The edge of a β-strand is an awkward thing to bind. Its backbone offers a row of hydrogen-bond donors and acceptors, but water can already satisfy them, so a binder has to match their spacing while also accommodating the greasy and charged side chains alongside. That is the problem posed by our target, a bacterial polymer-forming cytoskeletal protein. Every structure here is modeled, and every effect on binding is a prediction drawn from those models, not a measurement.

The target sequence: MFRKKRSGGLTFIAQGTKFTGETEFSAEALIAGELFGKVSSSSNITIEQGGLIDGKLHCAELRVSGTFRGKLTCEKLNITSTGLVDGEVNCQSMEIFEGGQFIGMRVRDDIAFLPSNSAPKQERSKSAKEETIEDAELSMS

The starting design, a 63-residue minibinder: GPPPPFRIKVKSKKESEFKKQYKELKKEFKKYYPKGKLEIEPEPAKDKNGKLRPRYRFRFDFN

Co-folded model of the target and the binder:
Amino acid sequence: MFRKKRSGGLTFIAQGTKFTGETEFSAEALIAGELFGKVSSSSNITIEQGGLIDGKLHCAELRVSGTFRGKLTCEKLNITSTGLVDGEVNCQSMEIFEGGQFIGMRVRDDIAFLPSNSAPKQERSKSAKEETIEDAELSMS
Amino acid sequence: GPPPPFRIKVKSKKESEFKKQYKELKKEFKKYYPKGKLEIEPEPAKDKNGKLRPRYRFRFDFN
Repeated sequence: MFRKKRSGGLTFIAQGTKFTGETEFSAEALIAGELFGKVSSSSNITIEQGGLIDGKLHCAELRVSGTFRGKLTCEKLNITSTGLVDGEVNCQSMEIFEGGQFIGMRVRDDIAFLPSNSAPKQERSKSAKEETIEDAELSMS
Repeated sequence: GPPPPFRIKVKSKKESEFKKQYKELKKEFKKYYPKGKLEIEPEPAKDKNGKLRPRYRFRFDFN
């Protein structure tokens, strides 16, 4: 009976690739391009130098040599000497190498969808206008 | 109940700044995660000239 030697494979997203949407990886992925939106994997993801994931990410282990921004759920987070993580992270363990940066919060729930200021009154006053108000106050500041 | 969110700000450009951040962060970490661990460990690494030098890392265990 013949069996494949690698059951997982490897996906490489090259520098210069830009994708917005929902991405699912079933095996290891190396990201040197830019992914925006929701990213999920049952395996490990590495964001290479110059690579970016911006949005919501769920994986087993994340290694960041480029940039992650947004909300992350994983078991292990490793921020290398060139890596930057900016956002909210739920992980069991984390390593930050000298030179690496983490700016954000460790949260407990994997889908902890809390504003930075815990339970603000929901002041939707900035979205009270029917006009297209979504250029600035949609999310950020 | 679950512990509150724990703010982390690690912006190291130099070894001395990284080690100083460790001391401050460990003090706060123990308040939020008394059963967890935060350690600082040396690690051999190569610079861009291929020369070995120690670099440090934080290791967080939030359990």

The binder engages two stretches of the target. Its first strand pairs with the backbone at Phe102, Gly104 and Arg106, while its third strand and tail pair with Gln92, Met94, Ile96 and Glu98. Residues numbered 90 or above always belong to the target, and lower numbers to the binder. Each variant is made from the incumbent, the best design so far, and compared with it.

We begin with F6R, in the first strand, where Phe6 makes a backbone hydrogen bond with the target's Arg106. The interaction is predicted to suffer badly, and the model finds no reliable way to dock the variant. A plausible cause is the exchange of a hydrophobic ring for a positive charge right beside another arginine.

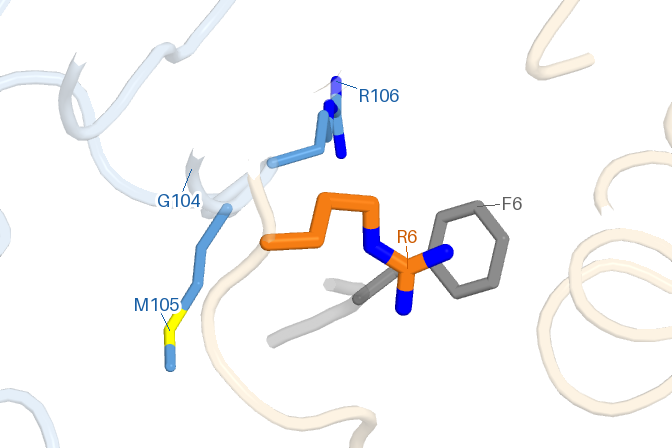
F6R overlaid on the earlier pose near Gly104, Met105 and Arg106, with the old side chain gray, the new one orange and target residues blue. Only one of the repeated predictions is pictured each time, with dashes for its possible hydrogen bonds; some don't hold up in repeat predictions, and the text doesn't count them.

Y56F removes the hydroxyl from Tyr56, a third-strand residue whose backbone hydrogen-bonds to Glu98. Carrying it, the binder is probably no stronger or weaker than the incumbent. Phenylalanine keeps the same bonds, which suggests that the hydroxyl adds little. Tyr56 stays.

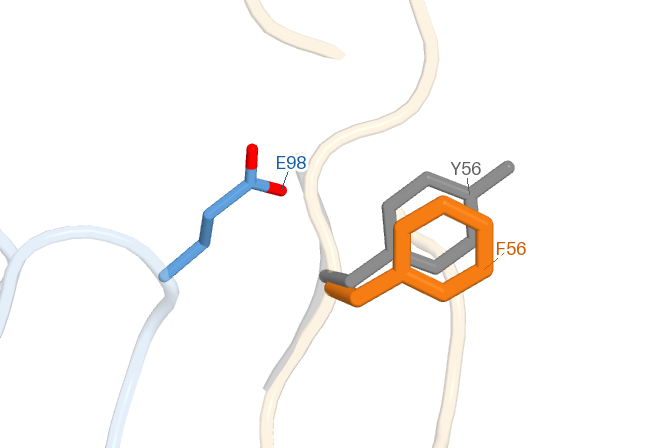
Y56F beside the target's Glu98.

E15A shortens Glu15, a helix residue whose backbone hydrogen-bonds to Glu98. The predicted result for binding is a gain, and this variant becomes the incumbent. Ala15 only grazes Glu98, so the improvement comes despite a lost bond. Removing a negative charge from the neighborhood of the target's glutamate may relieve repulsion.

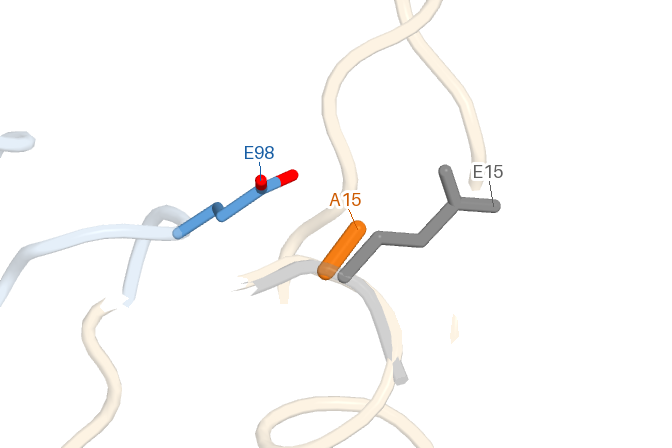
E15A and the target's Glu98.

F58M changes the third-strand residue whose backbone pairs with Ile96. Our model suggests that it enhances recognition of the target, so it is carried forward alongside E15A. Met58 preserves the pairing, and the binder's Phe62 now also rests against Gln92. A flexible hydrophobic chain may let the strand settle more comfortably than a rigid ring does.

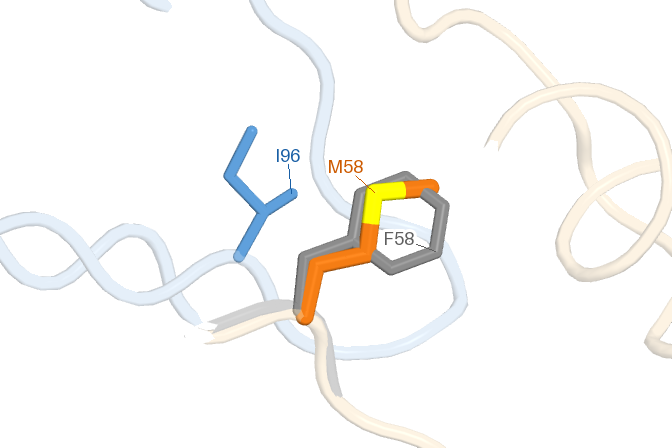
F58M next to the target's Ile96.

K9Q neutralizes Lys9, which brushes Phe102 from the first strand. The modeled interaction is essentially unaffected, and the incumbent stands. Glutamine makes the same glancing contact, so the charge here seems unimportant.

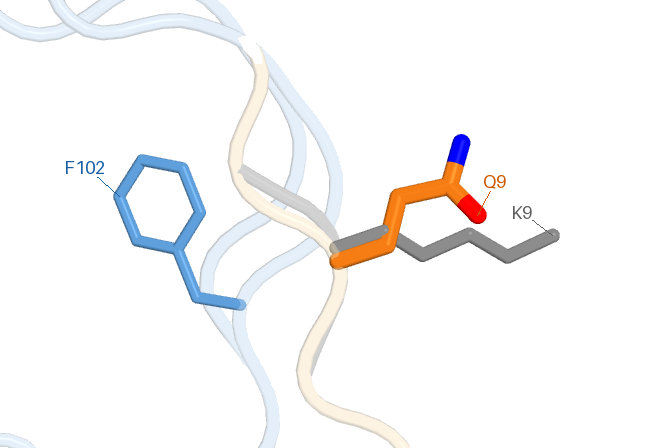
K9Q near the target's Phe102.

P5D/P54Q replaces two prolines: Pro5 lies against Met105 and Val107 from the opening loop, and Pro54 skims Glu98 from the third strand. The resulting binder is probably on a par with the incumbent, and neither substitution is kept. Asp5 reaches the same partners, while Gln54 has no lasting contact with the target. Neither ring appears essential.

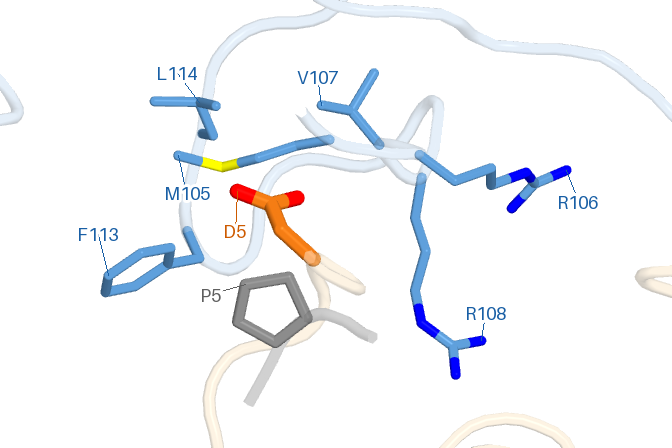
P5D, from P5D/P54Q, with the target's Met105, Arg106, Val107 and Arg108.

F6I/S12V alters Phe6, the backbone partner of Arg106, and Ser12, a loop residue that in the incumbent just reaches Gly99. Predicted binding shows a large loss. Both contacts survive, so they do not explain it. Each new side chain branches close to the backbone and might crowd its surroundings, but the blame cannot be assigned to either alone.

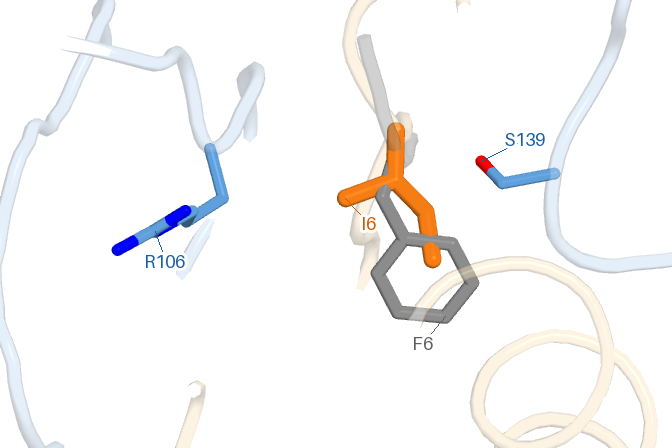
F6I, from F6I/S12V, with the target's Arg106 and Ser139.

D61R reverses the charge of Asp61, which lightly touches Gln92 from the end of the third strand. Our model suggests no real effect on recognition, and Asp61 is retained. Arginine brushes Gln92 and Ser93, while Phe62 loses its packing against Gln92. The position looks too peripheral for charge to matter much.

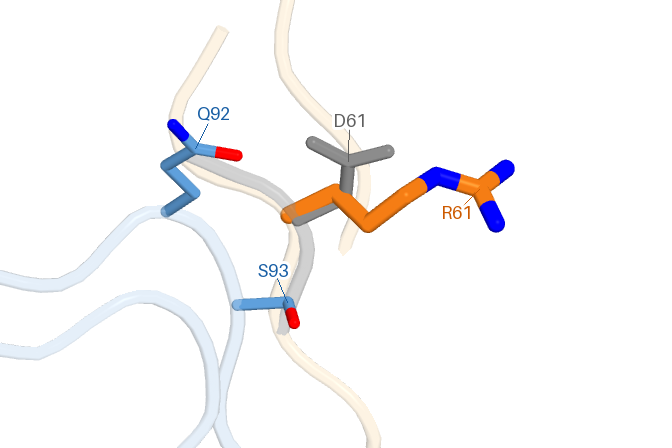
D61R beside the target's Gln92 and Ser93.

M58R puts a charge in place of Met58, whose backbone pairs with Ile96. The interaction is predicted to suffer severely, with no trustworthy bound arrangement emerging. Phenylalanine and methionine both fit here, so the likely problem is forcing a charged group into hydrophobic surroundings, at the expense of the interface or the binder's own fold.

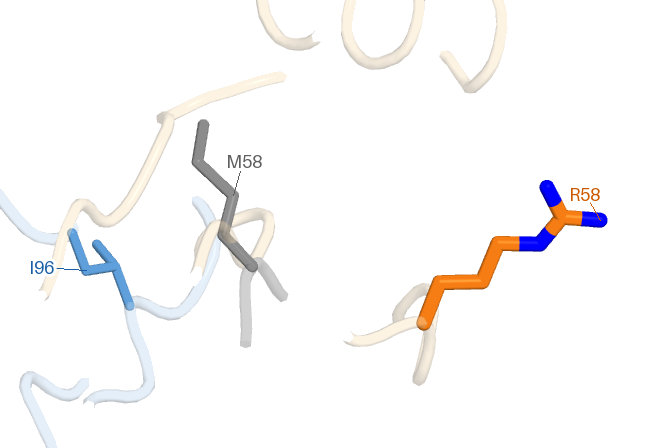
M58R overlaid on the earlier pose, with the target's Ile96.

K13S trims Lys13, a loop residue in faint contact with Gln101. With serine there, the binder is expected to bind about as well as the incumbent, which stays. Ser13 makes no persistent contact with the target, implying that the lysine's contribution is small.

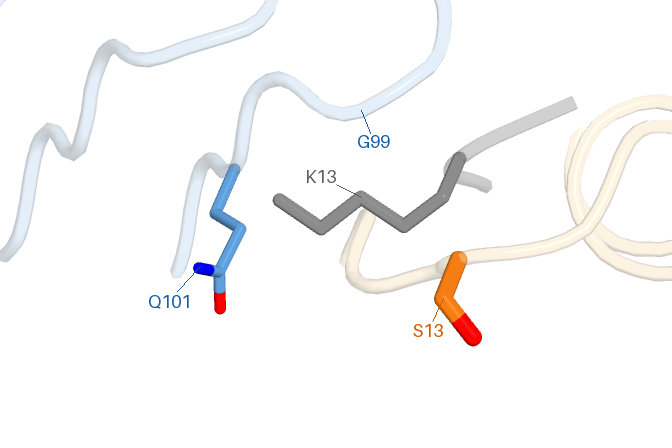
K13S near the target's Gly99 and Gln101.

F6M/P42S changes Phe6, paired with Arg106, together with Pro42, a second-strand residue that has no regular contact with the target. The computed result is a gain in binding, and both substitutions join the new incumbent. Met6 keeps the backbone bond and Ser42 stays clear of the interface, so the contacts offer no explanation. Methionine may fit better beside Arg106, or serine may ease the binder's strand, but this variant cannot separate the two.

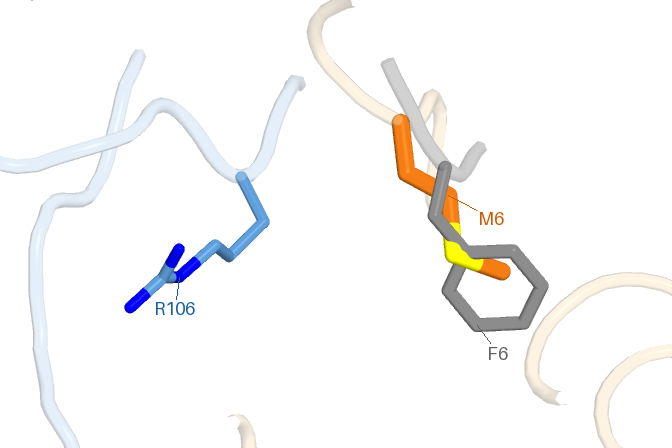
F6M, from F6M/P42S, beside the target's Arg106.

M6Q swaps Met6, still bonded through its backbone to Arg106, for a polar residue of similar length. Our model suggests that this hinders recognition, so methionine remains. The backbone bond holds, but the binder's Tyr33 loses its hydrogen bond to Arg106. A nonpolar side chain at position 6 may help organize this corner, which would also fit the earlier result with arginine.

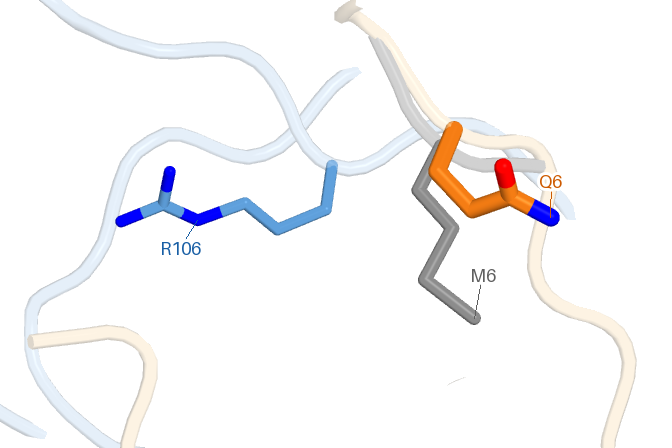
M6Q and the target's Arg106.

I8S shrinks Ile8, which leans on Phe102 and pairs through its backbone with Gly104. The modeled interaction suffers greatly. Ser8 still makes both contacts, and Phe62 even picks up Ser93. Touching a residue is not the same as burying it, though, and a small polar serine probably leaves much of the space beside Phe102 unfilled.

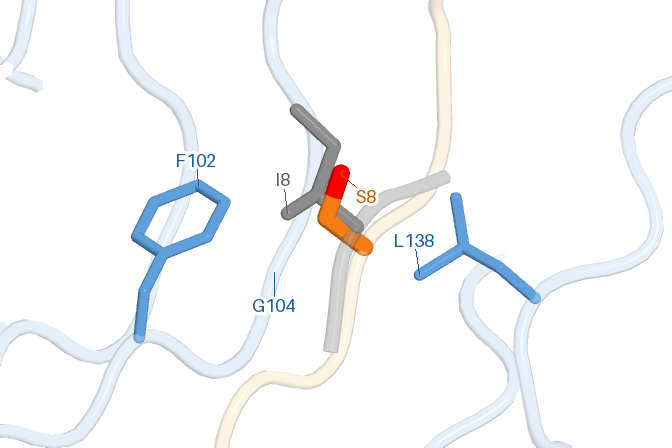
I8S with the target's Phe102, Gly104 and Leu138.

I8Q/F18I changes the same Ile8, next to Phe102 and Gly104, along with Phe18, which reaches from the helix to Ile96, Phe97 and Glu98. This is probably a far weaker binder than the incumbent. The pose shifts: Gln8 keeps its backbone bond but loses Phe102, Ile18 reaches only Glu98, and Pro5 slips off Val107. Lost hydrophobic packing is the likely cause, though we cannot tell how much each substitution costs.

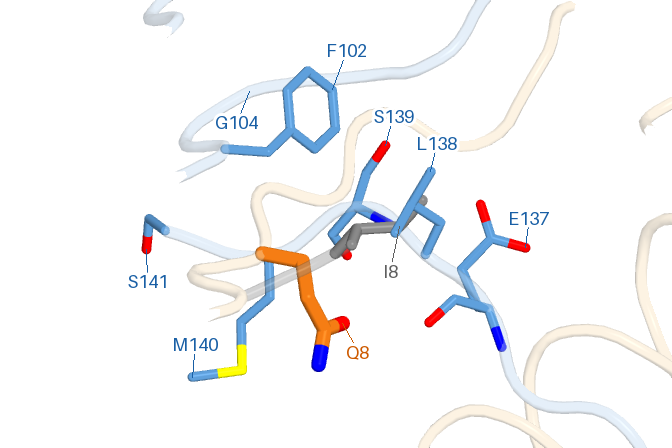
I8Q, from I8Q/F18I, with Phe102, Gly104 and target residues Glu137 to Ser141.

R7Y places a ring where Arg7 lies along Met105 in the first strand. Predicted binding comes out level with the incumbent, so Arg7 is kept. Tyrosine covers Gly104 as well as Met105, to no clear benefit. The ring and the arginine's hydrocarbon stem may serve equally well against methionine.

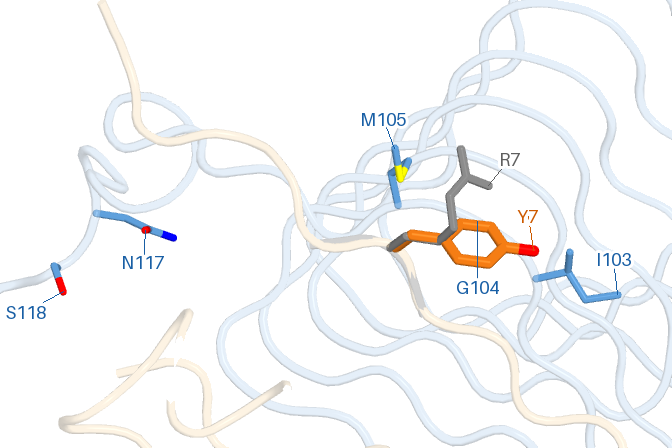
R7Y near the target's Ile103, Gly104 and Met105.

M6F/M58F restores the original phenylalanines at the positions paired with Arg106 and Ile96. Our model suggests that recognition worsens, and both methionines stay. The backbone bonds persist, Phe6 presses against Arg106 and the binder's Lys11 gains Ile103, but Pro5 loses Val107. The loss agrees with the earlier advantage of Met58, without isolating a contribution from Met6.

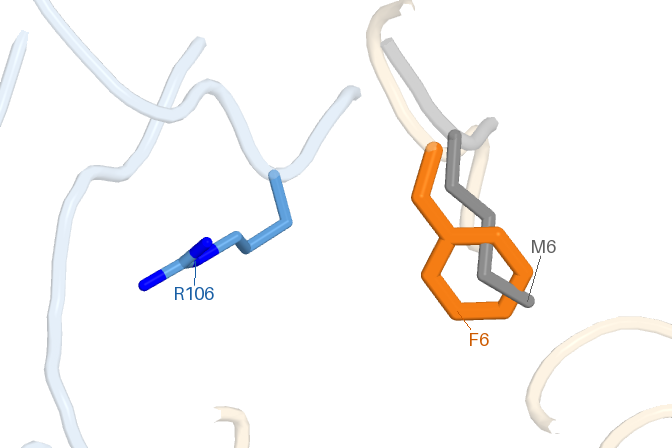
M6F, from M6F/M58F, beside the target's Arg106.

P5G/R57Q removes Pro5, which sits against Met105 and Val107, and Arg57, which lies across Glu95 and Phe97 and forms a salt bridge with the former. The interaction is predicted to be about the same, leaving the incumbent in place. Gly5 only skims the stretch from Met105 to Arg108, and Gln57 keeps Phe97 but loses Glu95. Meanwhile the binder's Pro4 gains a backbone hydrogen bond with Arg108. That may compensate, or the salt bridge may simply be worth little.

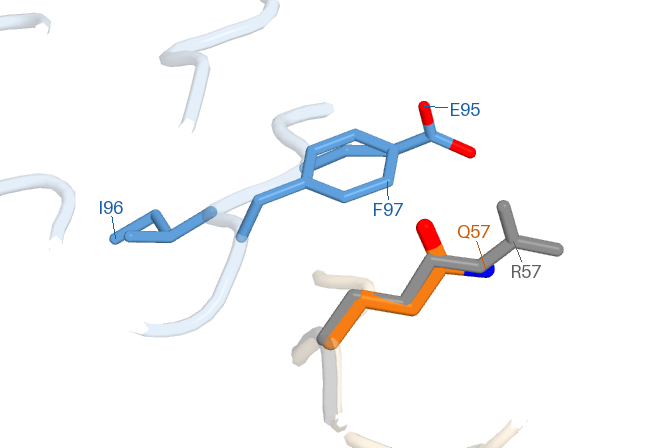
R57Q, from P5G/R57Q, with the target's Glu95, Ile96 and Phe97.

R7I/Y56M replaces Arg7, which contacts Met105, and Tyr56, which in the incumbent both hydrogen-bonds to Glu98 and rests against it. Carrying the pair, the binder is probably weaker. Ile7 still meets Met105, and Met56 keeps the hydrogen bonds but gives up the packing. Since phenylalanine is tolerated at position 56, the ring may be what matters, although Ile7 could equally be responsible.

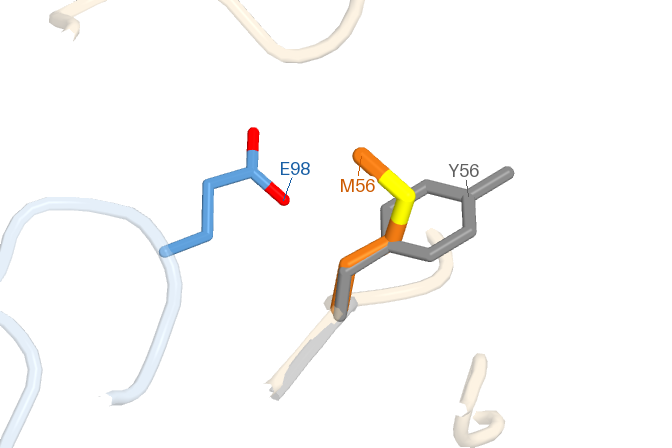
Y56M, from R7I/Y56M, beside the target's Glu98.

V10I/F62K enlarges Val10, which contacts Ile96 and pairs with Phe102, and replaces Phe62, which nestles among Cys91, Met94 and Arg106 while pairing with Gln92. The predicted result is a large loss of binding. Ile10 keeps the valine's contacts. Lys62 keeps its backbone bond but leaves the ring's three partners, touching Gln92 and Asp109 and hydrogen-bonding to Asn90. Elsewhere, Tyr33 loses its bond to Arg106, and Met58 meets Ile96 as Phe60 parts from it. The vacated aromatic site is the natural suspect, but crowding by Ile10 may contribute.

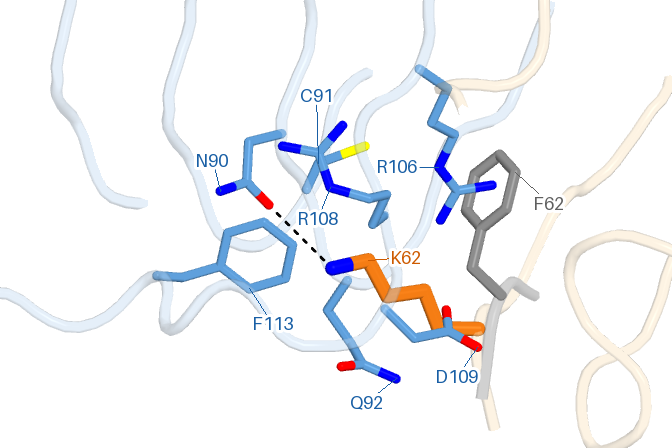
F62K, from V10I/F62K, among target residues including Asn90, Cys91, Gln92, Arg106 and Asp109.

The best design overall is therefore F6M/E15A/P42S/F58M. It is predicted to bind far better than the starting design, and its interface is modeled with confidence.

The final sequence: GPPPPMRIKVKSKKASEFKKQYKELKKEFKKYYPKGKLEIESEPAKDKNGKLRPRYRMRFDFN

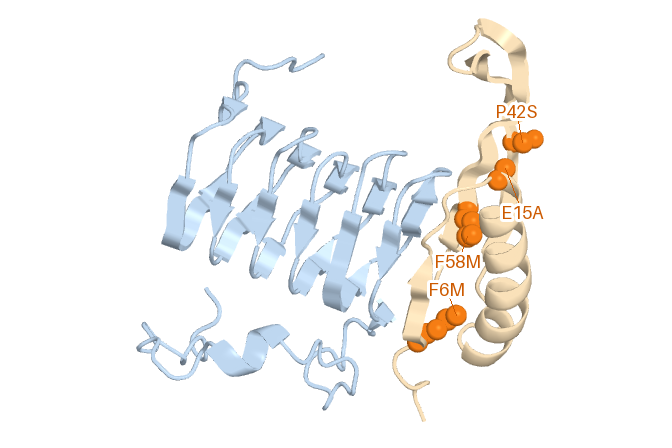
The final complex, with the target pale blue, the binder pale orange and the side chains that differ from the start as orange spheres.

For this target, the predictions favor backbone pairing on both sides of the site, through binder positions 6, 8 and 10 on one side and 56, 58, 60 and 62 on the other. Those bonds often survive in poorer variants, so the side chains need to fit too. The favored set is a substantial hydrophobic residue at 8 against Phe102, methionine over phenylalanine at 58, and a nonpolar residue at 6, where the best design has methionine. That design also keeps Val10 against Ile96, aromatic rings at 18, 56, 60 and 62, and Tyr33 bonded to Arg106, although the need for each of these is not shown individually. Near Glu98, alanine at 15 is preferred to glutamate.

The predictions argue most strongly against arginine at 6 or 58 and serine at 8. Glutamine at 6 is also unfavorable, and variants that strip the ring from 18, 56 or 62 score poorly, in each case alongside a second substitution. Positions 5, 9, 13, 54, 57 and 61 tolerate the replacements tried, as does position 7 with tyrosine. There is room to vary that rim, provided the hydrophobic packing around the paired strands stays intact.